# Binding a Helix and a Strand of 3-Dehydroquinate Dehydratase

A glutamate stands out at this site: a negatively charged residue on a helix whose neighbouring side chains are largely greasy. It belongs to 3-dehydroquinate dehydratase from Francisella tularensis subsp. holarctica, an enzyme of the shikimate pathway. The binder is a small protein of 80 residues. Every structure here is modelled, and every change in binding is a computer's prediction, not an observation.

Target sequence: MDVLVINGPNLNLLGTRQPQFYGHKTLADINNDLLKIAKENNINIDFYQSNHEGQIIDKIQQTAAKIIIINPAAFTHTSVAIRDAFLAINKPFIEIHLSNIYNREEFRTKSFLSDIAYGCIFGFGPNGYTLALIEAINYINMKGE

Starting binder sequence: GYNMSGIFEDENGEPPIIQINAPLSLQEIKRRVNQMLEALFKGLRLVIELKEEREDYFLLLVTVYKDGKAYEAWVRVELN

Co-folded model of the target and the binder:
Amino acid sequence: MDVLVINGPNLNLLGTRQPQFYGHKTLADINNDLLKIAKENNINIDFYQSNHEGQIIDKIQQTAAKIIIINPAAFTHTSVAIRDAFLAINKPFIEIHLSNIYNREEFRTKSFLSDIAYGCIFGFGPNGYTLALIEAINYINMKGE
Amino acid sequence: GYNMSGIFEDENGEPPIIQINAPLSLQEIKRRVNQMLEALFKGLRLVIELKEEREDYFLLLVTVYKDGKAYEAWVRVELN
Repeated sequence: MDVLVINGPNLNLLGTRQPQFYGHKTLADINNDLLKIAKENNINIDFYQSNHEGQIIDKIQQTAAKIIIINPAAFTHTSVAIRDAFLAINKPFIEIHLSNIYNREEFRTKSFLSDIAYGCIFGFGPNGYTLALIEAINYINMKGE
Repeated sequence: GYNMSGIFEDENGEPPIIQINAPLSLQEIKRRVNQMLEALFKGLRLVIELKEEREDYFLLLVTVYKDGKAYEAWVRVELN
């Protein structure tokens, strides 16, 4: 396992609810695009989505992936526990957000993950996943040399 | 398949953000970000211009040419 993509709460609804605000790409569409790029680069990739904080923590602890790409959704702004899971393991992660201007509240301006992330990619919509995978491949190729 | 709307929609007046916290020089970060954007828009003509550089960020103007049209978007790169 080279790359694990984790999607947090409600991202299973992407592309089906409020597509005028979030776009029309589903999570399955995004995962299929990422799988094509990974295959072209001989990278093993896996996908995981959960609405449950504890399941995400367990997945972070248990994965054999070399690098994690995570869209933590709302847990970005609330989860010390996910932050602590990343601090406990010696694995880099890239934090991504699609950015949603219509749901922005004051508490959504702070991330518990950004200061400890390998990298951050915010505001590119679904293209943020592609950018994150490109950089994850760069990271893996550096380590394999 | 790439999504043009994700880089060319500025509904909040804020550009999208890339940040790489790996221990890379500024020149290496610039090269890596350019490579990432070029790979995202593979198969299209892309022009990336450094428009502003400060101690804690730099700003890129990205122009993508598709079907005889030019599309421009700002990208902010955060520095630690």

The glutamate is the target's Glu135. Around it on the target's helices lie Asn127, Thr130, Leu131, Ile134 and Asn138. Beside them runs a strand, Gly119 to Phe122, flanked by loop residues Ala117, Tyr118, Gly123 and Phe124.

The starting binder meets this surface with two elements. Its strand 2 pairs backbone to backbone with the target's strand, through Ile17 to Phe122 and Gln19 to Cys120. Its helix 1 lies against the target's helices, with Arg32 forming a salt bridge to Glu135 while Met36, Ala39 and Leu40 cover the greasy part. Each step below mutates the reference, the best design so far, and a mutation is kept only if the prediction improves.

1. What do Asn21→Leu and Leu40→Phe do together? Asn21, in the loop after strand 2, hydrogen-bonds through its side chain to the backbone of Ala117 and pairs backbone to backbone with Tyr118. Leu40, on helix 1, packs against Asn127, Thr130 and Leu131. Predicted affinity is far lower, and the reference stays. Phe40 keeps its three neighbours, but Leu21 now sits against Asp115 without the bond to Ala117, and the binder's Gln35 loses its hydrogen bond to Asn138. Leucine's side chain cannot hydrogen-bond, which may be part of the cost, though the pair leaves the shares unsettled.

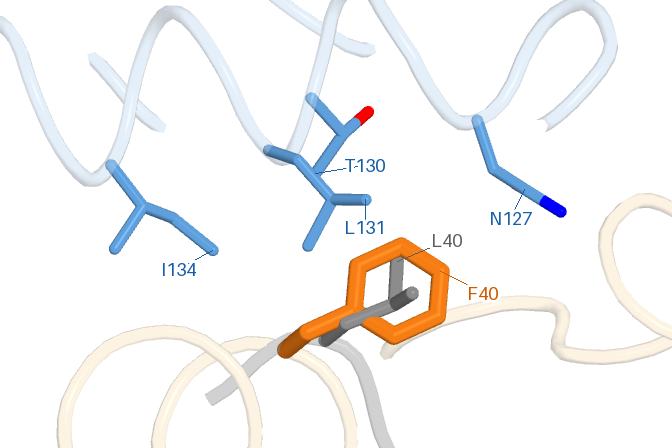
Close-up of Leu40→Phe, with the old side chain gray, the new one orange, and target residues Asn127, Thr130, Leu131 and Ile134 blue. In every panel, a dashed line is a polar contact in that particular model; the text counts only contacts that most of the models share.

2. How does the design respond to Ile7→Arg with Arg32→Glu? Ile7, on strand 1, only grazes Phe124. Arg32, on helix 1, packs on Glu135 and Asn138 and forms the salt bridge. The double mutation is predicted to weaken binding, so the reference is unchanged. Arg7 makes only slight contact with the target's Gln20, while Glu32 sits close to Glu135. Two negative charges repel, a likely contributor to the loss. New hydrogen bonds from Gln19 to the backbone of Ser114, and between the backbones of Ala22 and Tyr118, do not make up for it.

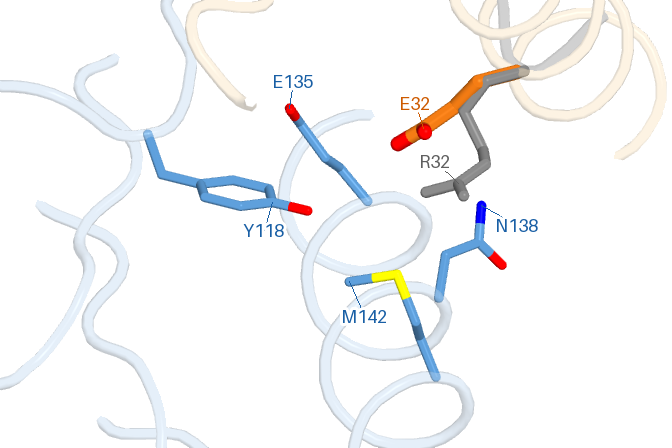
Close-up of Arg32→Glu, with target residues Tyr118, Glu135, Asn138 and Met142.

3. What changes with Pro15→Val at the start of strand 2? Pro15 has no steady contact with the target. The predicted binding is about the same, and the reference keeps its proline. Val15 does gain a hydrogen bond from its backbone to Asn100, which proline, lacking a backbone N–H, may be less able to offer. By itself, that bond seems to add little.

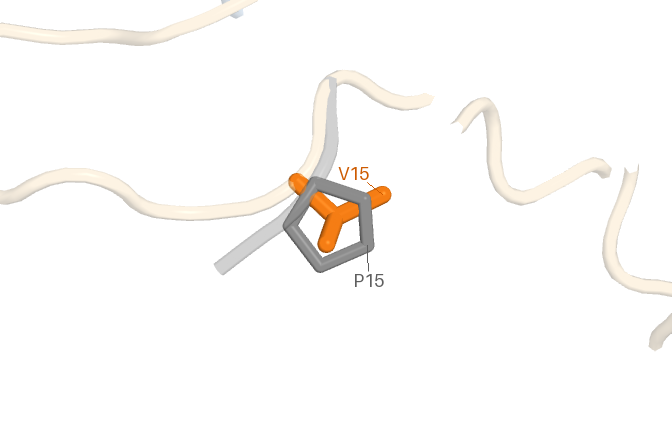
Close-up of Pro15→Val, where no target residue is close enough to be drawn.

4. What follows from Met36→Ser in the middle of helix 1? Met36 packs on Leu131, Ile134 and Glu135. The modelled interface deteriorates badly, and the mutation is dropped. Ser36 makes only faint contact with those residues and Asn138. Gln35 also loses its bond to Asn138, although Gln19 gains one to the backbone of Ser114. A small polar side chain probably leaves the greasy patch poorly covered.

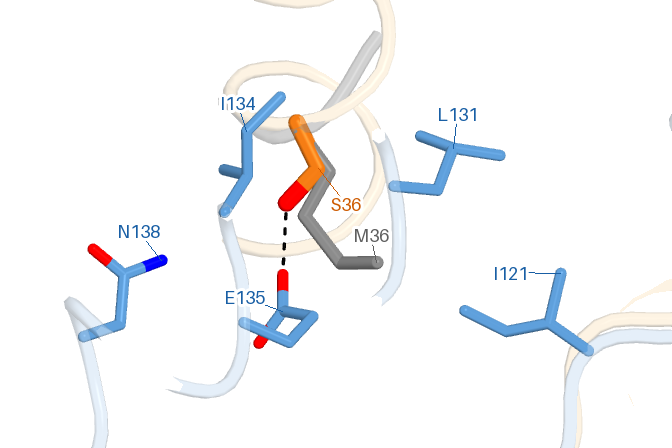
Close-up of Met36→Ser, with target residues Ile121, Leu131, Ile134, Glu135 and Asn138.

5. What is the effect of Gly6→Lys and Asn12→Glu? Gly6, on strand 1, has no steady contact, and Asn12, in the following loop, lightly touches Arg104. Predicted affinity hardly moves, so neither mutation is adopted. Lys6 and Glu12 both lack steady contacts, while the backbone of Glu14 gains a hydrogen bond to Asn103. These positions probably matter little because they lie at the margin of the interface.

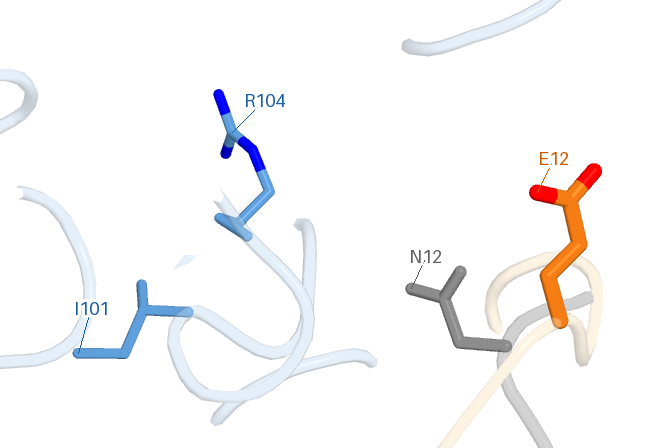
Close-up of Asn12→Glu, with target residues Ile101 and Arg104.

6. What do Ile20→Thr and Leu40→Glu do? Ile20, near the end of strand 2, lightly touches Tyr118, Gly119 and Glu135, and Leu40 packs on Asn127, Thr130 and Leu131. Predicted binding is much weaker, and the reference stands. The model no longer places the binder reliably, so new contacts cannot be read. A charged Glu40 would suit a partly greasy pocket poorly, but the two mutations cannot be separated.

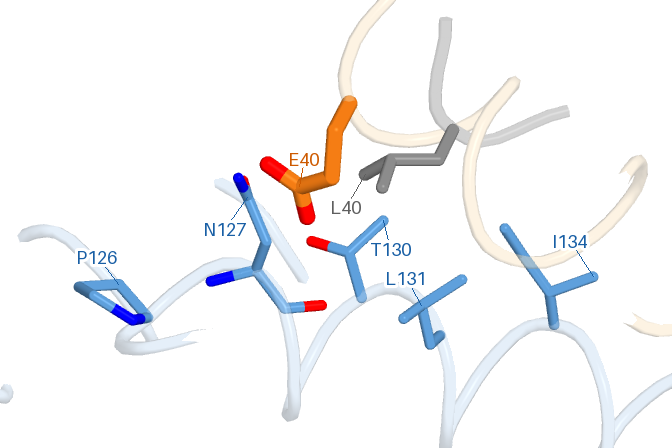
Close-up of Leu40→Glu, the variant laid onto the earlier design's pose, with target residues Pro126, Asn127, Thr130, Leu131 and Ile134.

7. What if Pro15→Val is joined by Pro16→Ser? Pro15 still has no steady contact, while Pro16, next along strand 2, packs on Gly123 and Phe124. This pair is predicted to strengthen binding, and it becomes the new reference. Ser16 keeps its neighbours and adds a side-chain hydrogen bond to the backbone of Gly123, and the backbone of Val15 bonds to Asn100. The binder also shifts: Ile18 reaches Ile121, Ile20 packs on Glu135 and Arg31 bonds to Asn138, while Met36 loses Ile134 and Glu135 and Ala39 loses Ile134. Since Val15 alone changed little in step 3, the gain probably needs Ser16, whose hydroxyl can hydrogen-bond where proline's side chain cannot.

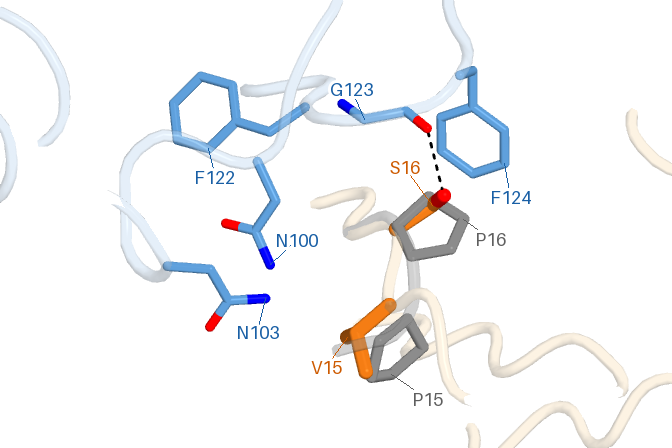
Close-up of Pro16→Ser and Pro15→Val, with target residues Asn100, Asn103, Phe122, Gly123 and Phe124.

8. What do Phe8→Glu and Ser16→Pro do to this reference? Phe8, on strand 1, packs on Phe124, and Ser16 holds Gly123 and Phe124 as just described. Predicted affinity is lower, so both original residues remain. Glu8 has no steady contact, and Pro16 packs without the hydrogen bond. The pose shifts, costing Ile18 its contact with Ile121 and Ile20 its contacts with Tyr118 and Glu135. Met36 regains Glu135, Ala39 regains Ile134, and Asn21 bonds to the backbone of Ser114. Replacing an aromatic ring with a charge beside Phe124 may hurt, but so may losing the serine.

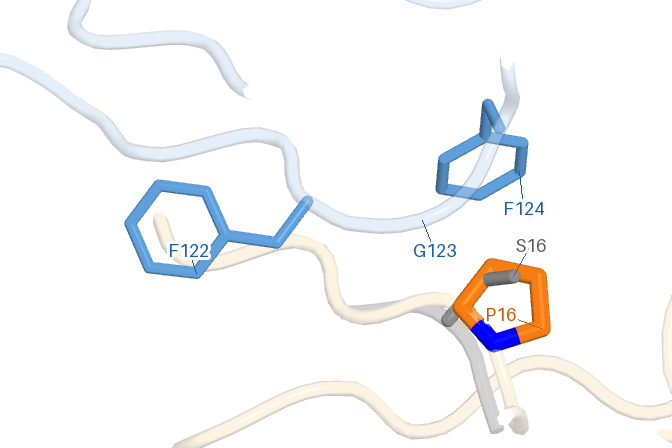
Close-up of Ser16→Pro, with target residues Phe122, Gly123 and Phe124.

9. What does Asn21→Val do alone? Asn21 uses its side chain to bond to the backbone of Ala117 and its own backbone to pair with Tyr118. The modelled interface is greatly weakened, and asparagine stays in the reference. Val21 keeps the pairing with Tyr118 but not the bond to Ala117. Valine's side chain has no hydrogen-bonding group, which is the likeliest reason.

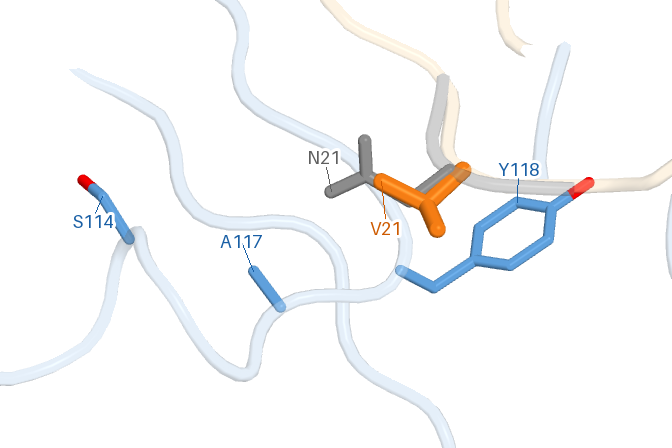
Close-up of Asn21→Val, with target residues Ser114, Ala117 and Tyr118.

10. What comes of Met36→Lys? In the current reference, Met36 packs only on Leu131. Binding is predicted to be far weaker, and the mutation is rejected. The binder has no dependable placement in this model, so Lys36 has no contacts to report. A positive charge might have been drawn to nearby Glu135, but it probably fits poorly against the greasy Leu131.

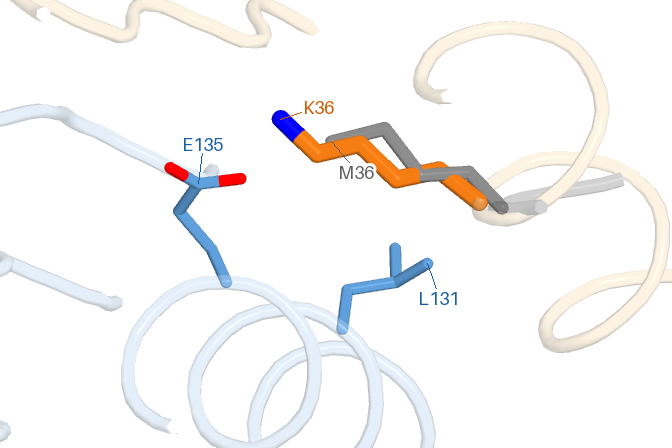
Close-up of Met36→Lys, with target residues Leu131 and Glu135.

11. And Met36→Phe at the same position? The methionine being replaced again touches Leu131 alone. Here the modelled interface improves, and Phe36 enters the reference. It packs on Leu131, Ile134 and Glu135. A large, greasy aromatic ring plausibly covers more of this patch than methionine does.

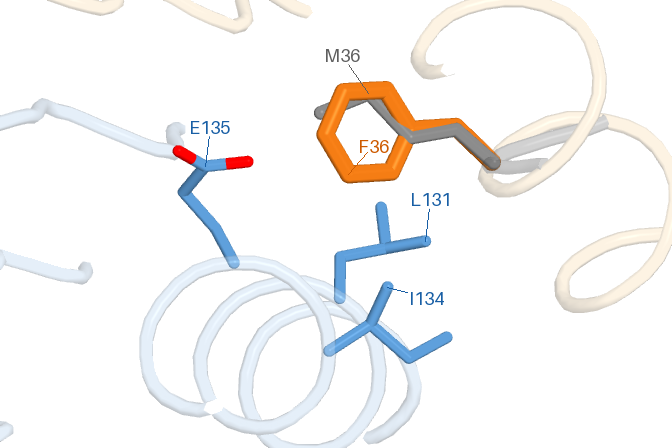
Close-up of Met36→Phe, with target residues Leu131, Ile134 and Glu135.

12. What does Gln19→Ile do within strand 2? Gln19 pairs backbone to backbone with Cys120. Predicted binding is essentially level, and glutamine is retained. Ile19 keeps the pairing and also packs on Cys120. The backbone probably does most of the work here, leaving the side chain some freedom.

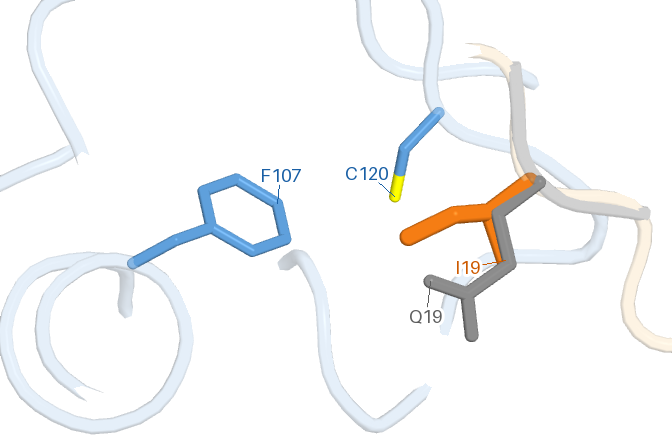
Close-up of Gln19→Ile, with target residues Phe107 and Cys120.

13. How does Ala39→Asn fare on helix 1? Ala39 lightly touches Thr130, Leu131 and Ile134. The mutation is predicted to weaken binding, and alanine stays. Asn39 actually packs more firmly on Ile134, so contact alone does not explain the result. A likely reason is that a polar amide gains little from lying against a greasy isoleucine.

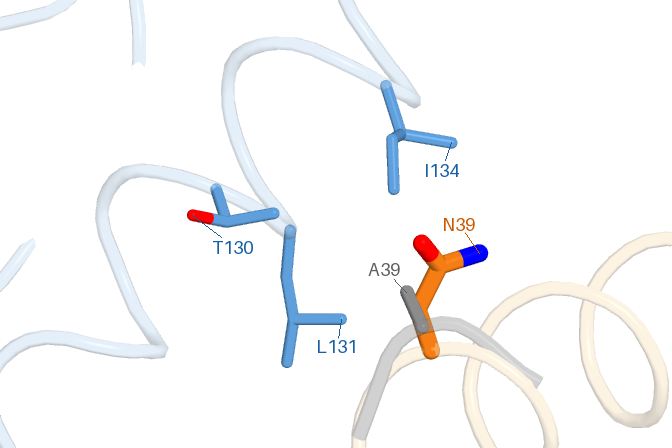
Close-up of Ala39→Asn, with target residues Thr130, Leu131 and Ile134.

14. What do Gln35→Ile and Leu40→Phe do together? Gln35 packs on Ile134 and hydrogen-bonds to Asn138, and Leu40 packs on Phe124, Asn127 and Leu131. There is a large drop in predicted affinity, and the reference is kept. Ile35 still packs on Ile134 but cannot bond to Asn138. Phe40 retains only Phe124, and Phe36 loses Ile134. The bulkier ring may disturb the neighbouring packing, though neither mutation can be blamed alone.

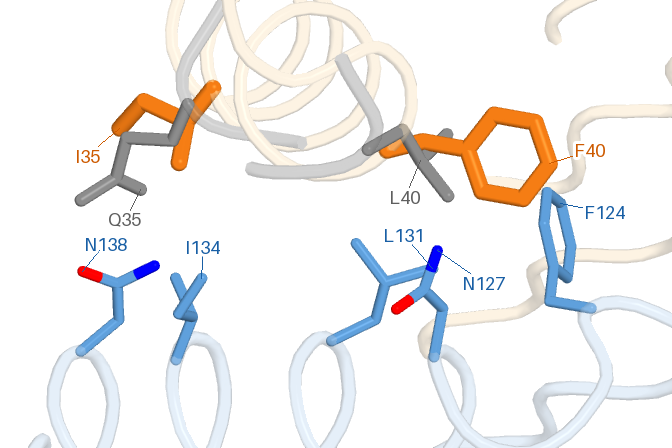
Close-up of Leu40→Phe and Gln35→Ile, with target residues Phe124, Asn127, Leu131, Ile134 and Asn138.

15. What is the result of Gln19→Arg with Phe36→Met? Gln19 pairs with the backbone of Cys120, and Phe36 packs on Leu131, Ile134 and Glu135. Predicted binding is far weaker, so both mutations are discarded. Arg19 keeps the pairing, packs on Cys120 and bonds to the backbone of Ser114, and Met36 touches the same three residues as Phe36. As the pose shifts, Phe8 loses Phe124, Ile18 loses Ile121 and Gln35 loses Ile134, while Ile17 gains Phe122, Asn21 packs on Tyr118 and Leu40 gains Thr130. The contacts do not clearly explain so large a fall, although losing the aromatic ring may contribute.

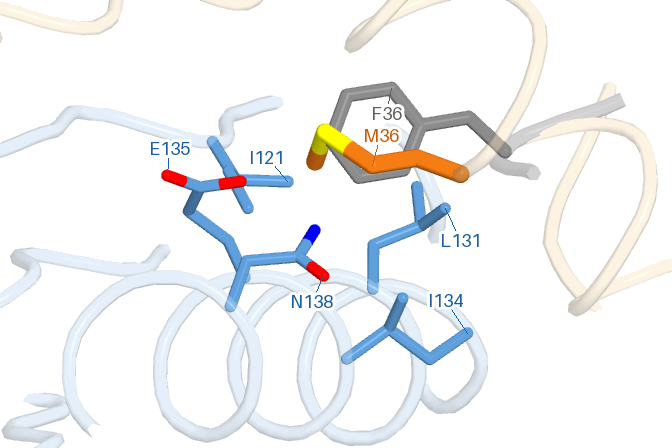
Close-up of Phe36→Met, with target residues Ile121, Leu131, Ile134, Glu135 and Asn138.

16. What does Ser16→Pro do by itself? Ser16 packs on Gly123 and Phe124 and hydrogen-bonds to the backbone of Gly123. The modelled interface deteriorates sharply, and serine remains. Pro16 touches the same two residues but makes no such bond. In the shifted pose, Ile18 loses Ile121 and Ile20 loses Tyr118 and Glu135, while Gln19 packs on Cys120 and Val75 on Phe124. The missing hydroxyl is a plausible cause.

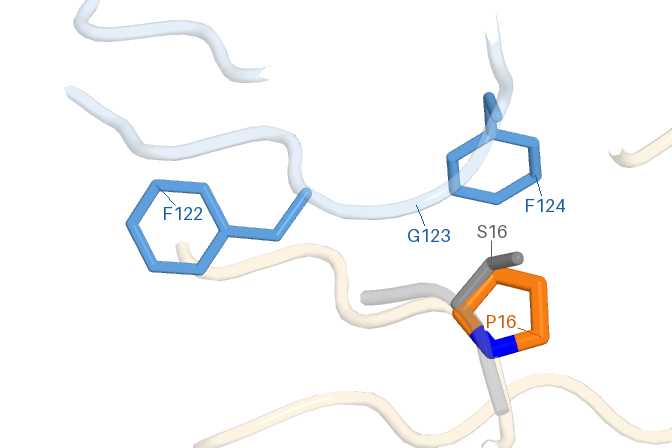
Close-up of Ser16→Pro, with target residues Phe122, Gly123 and Phe124.

17. What happens with Phe8→Leu and Ile20→Leu? Phe8 packs on Phe124, and Ile20 on Tyr118 and Glu135. The prediction barely changes, and the reference carries on as it is. Leu8 has no steady contact, Leu20 keeps only Glu135, and Leu40 loses Leu131. Both mutations swap one greasy side chain for another, which may be why these losses cost so little.

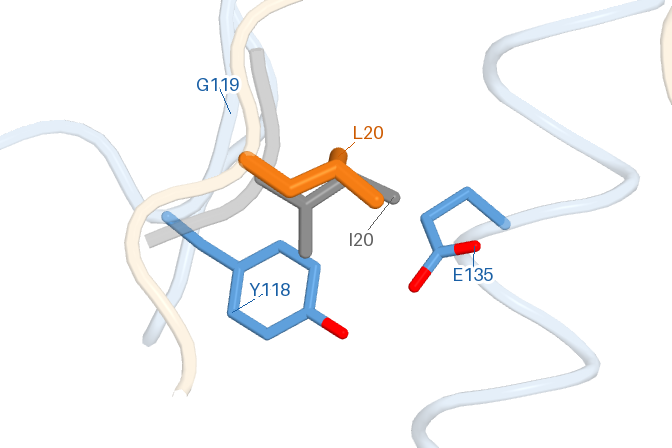
Close-up of Ile20→Leu, with target residues Tyr118, Gly119 and Glu135.

18. What do Ser16→Gln and Arg32→His do? Ser16 holds Gly123 and Phe124, and Arg32 packs on Glu135 and Asn138 with its salt bridge. Together they are predicted to weaken binding severely, and neither is adopted. Gln16 keeps every listed contact of Ser16, including the hydrogen bond. His32 keeps only a hydrogen bond to Glu135, and Leu40 loses Asn127. Histidine is usually uncharged near neutral pH, so a weaker attraction to Glu135 may matter, but the step does not isolate it.

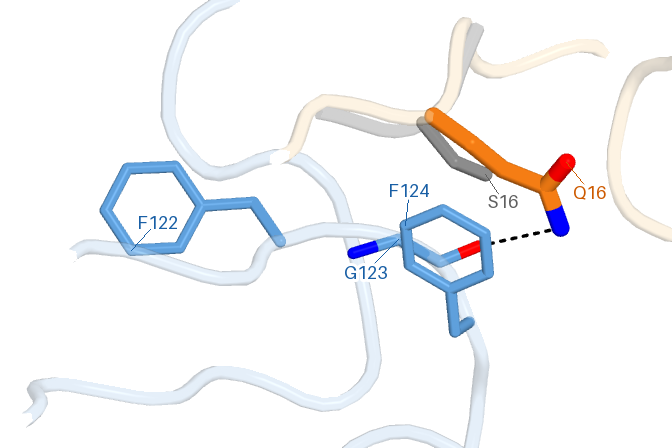
Close-up of Ser16→Gln, with target residues Phe122, Gly123 and Phe124.

The best design overall is therefore the reference from step 11, which carries Val15, Ser16 and Phe36. It is predicted to bind more strongly than the starting binder, with a confidently modelled interface.

Final binder sequence: GYNMSGIFEDENGEVSIIQINAPLSLQEIKRRVNQFLEALFKGLRLVIELKEEREDYFLLLVTVYKDGKAYEAWVRVELN

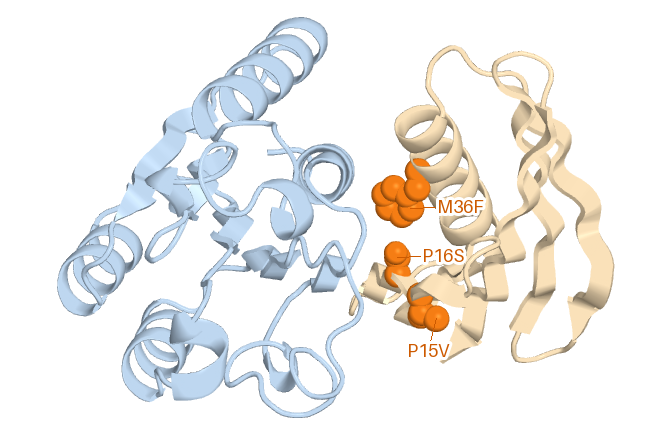
The whole final complex, with the target pale blue, the binder pale orange, and the side chains that differ from the start shown as orange spheres.

What does this target want from a binder? The predictions favor a strand that pairs with the backbones of Tyr118, Cys120 and Phe122, and a helix that covers Leu131 and Ile134 while answering the charge of Glu135.

On the helix, position 36 wants a large greasy side chain: phenylalanine is favored over methionine, while serine and lysine each fail badly alone. Position 39 prefers small alanine to polar asparagine. Leucine is the safest choice at 40, since phenylalanine and glutamate appear only in failing pairs. Arginine at 32 suits Glu135, and a negative charge there is best avoided, though its replacements were also tested only in pairs. Gln35 is worth keeping for its bond to Asn138, with the same doubt.

On the strand and its loop, position 21 wants asparagine, whose side chain bonds to the backbone of Ala117; valine alone loses much of the predicted binding. Position 16 favors serine over proline, while glutamine there remains unresolved. The side chain at 19 can be glutamine or isoleucine, with arginine unsettled. Leucine is tolerated at 8 and 20 together, whereas glutamate at 8 and threonine at 20 are doubtful. Positions 6, 12 and 15 have little influence on their own, so they are better places for changes made for other reasons.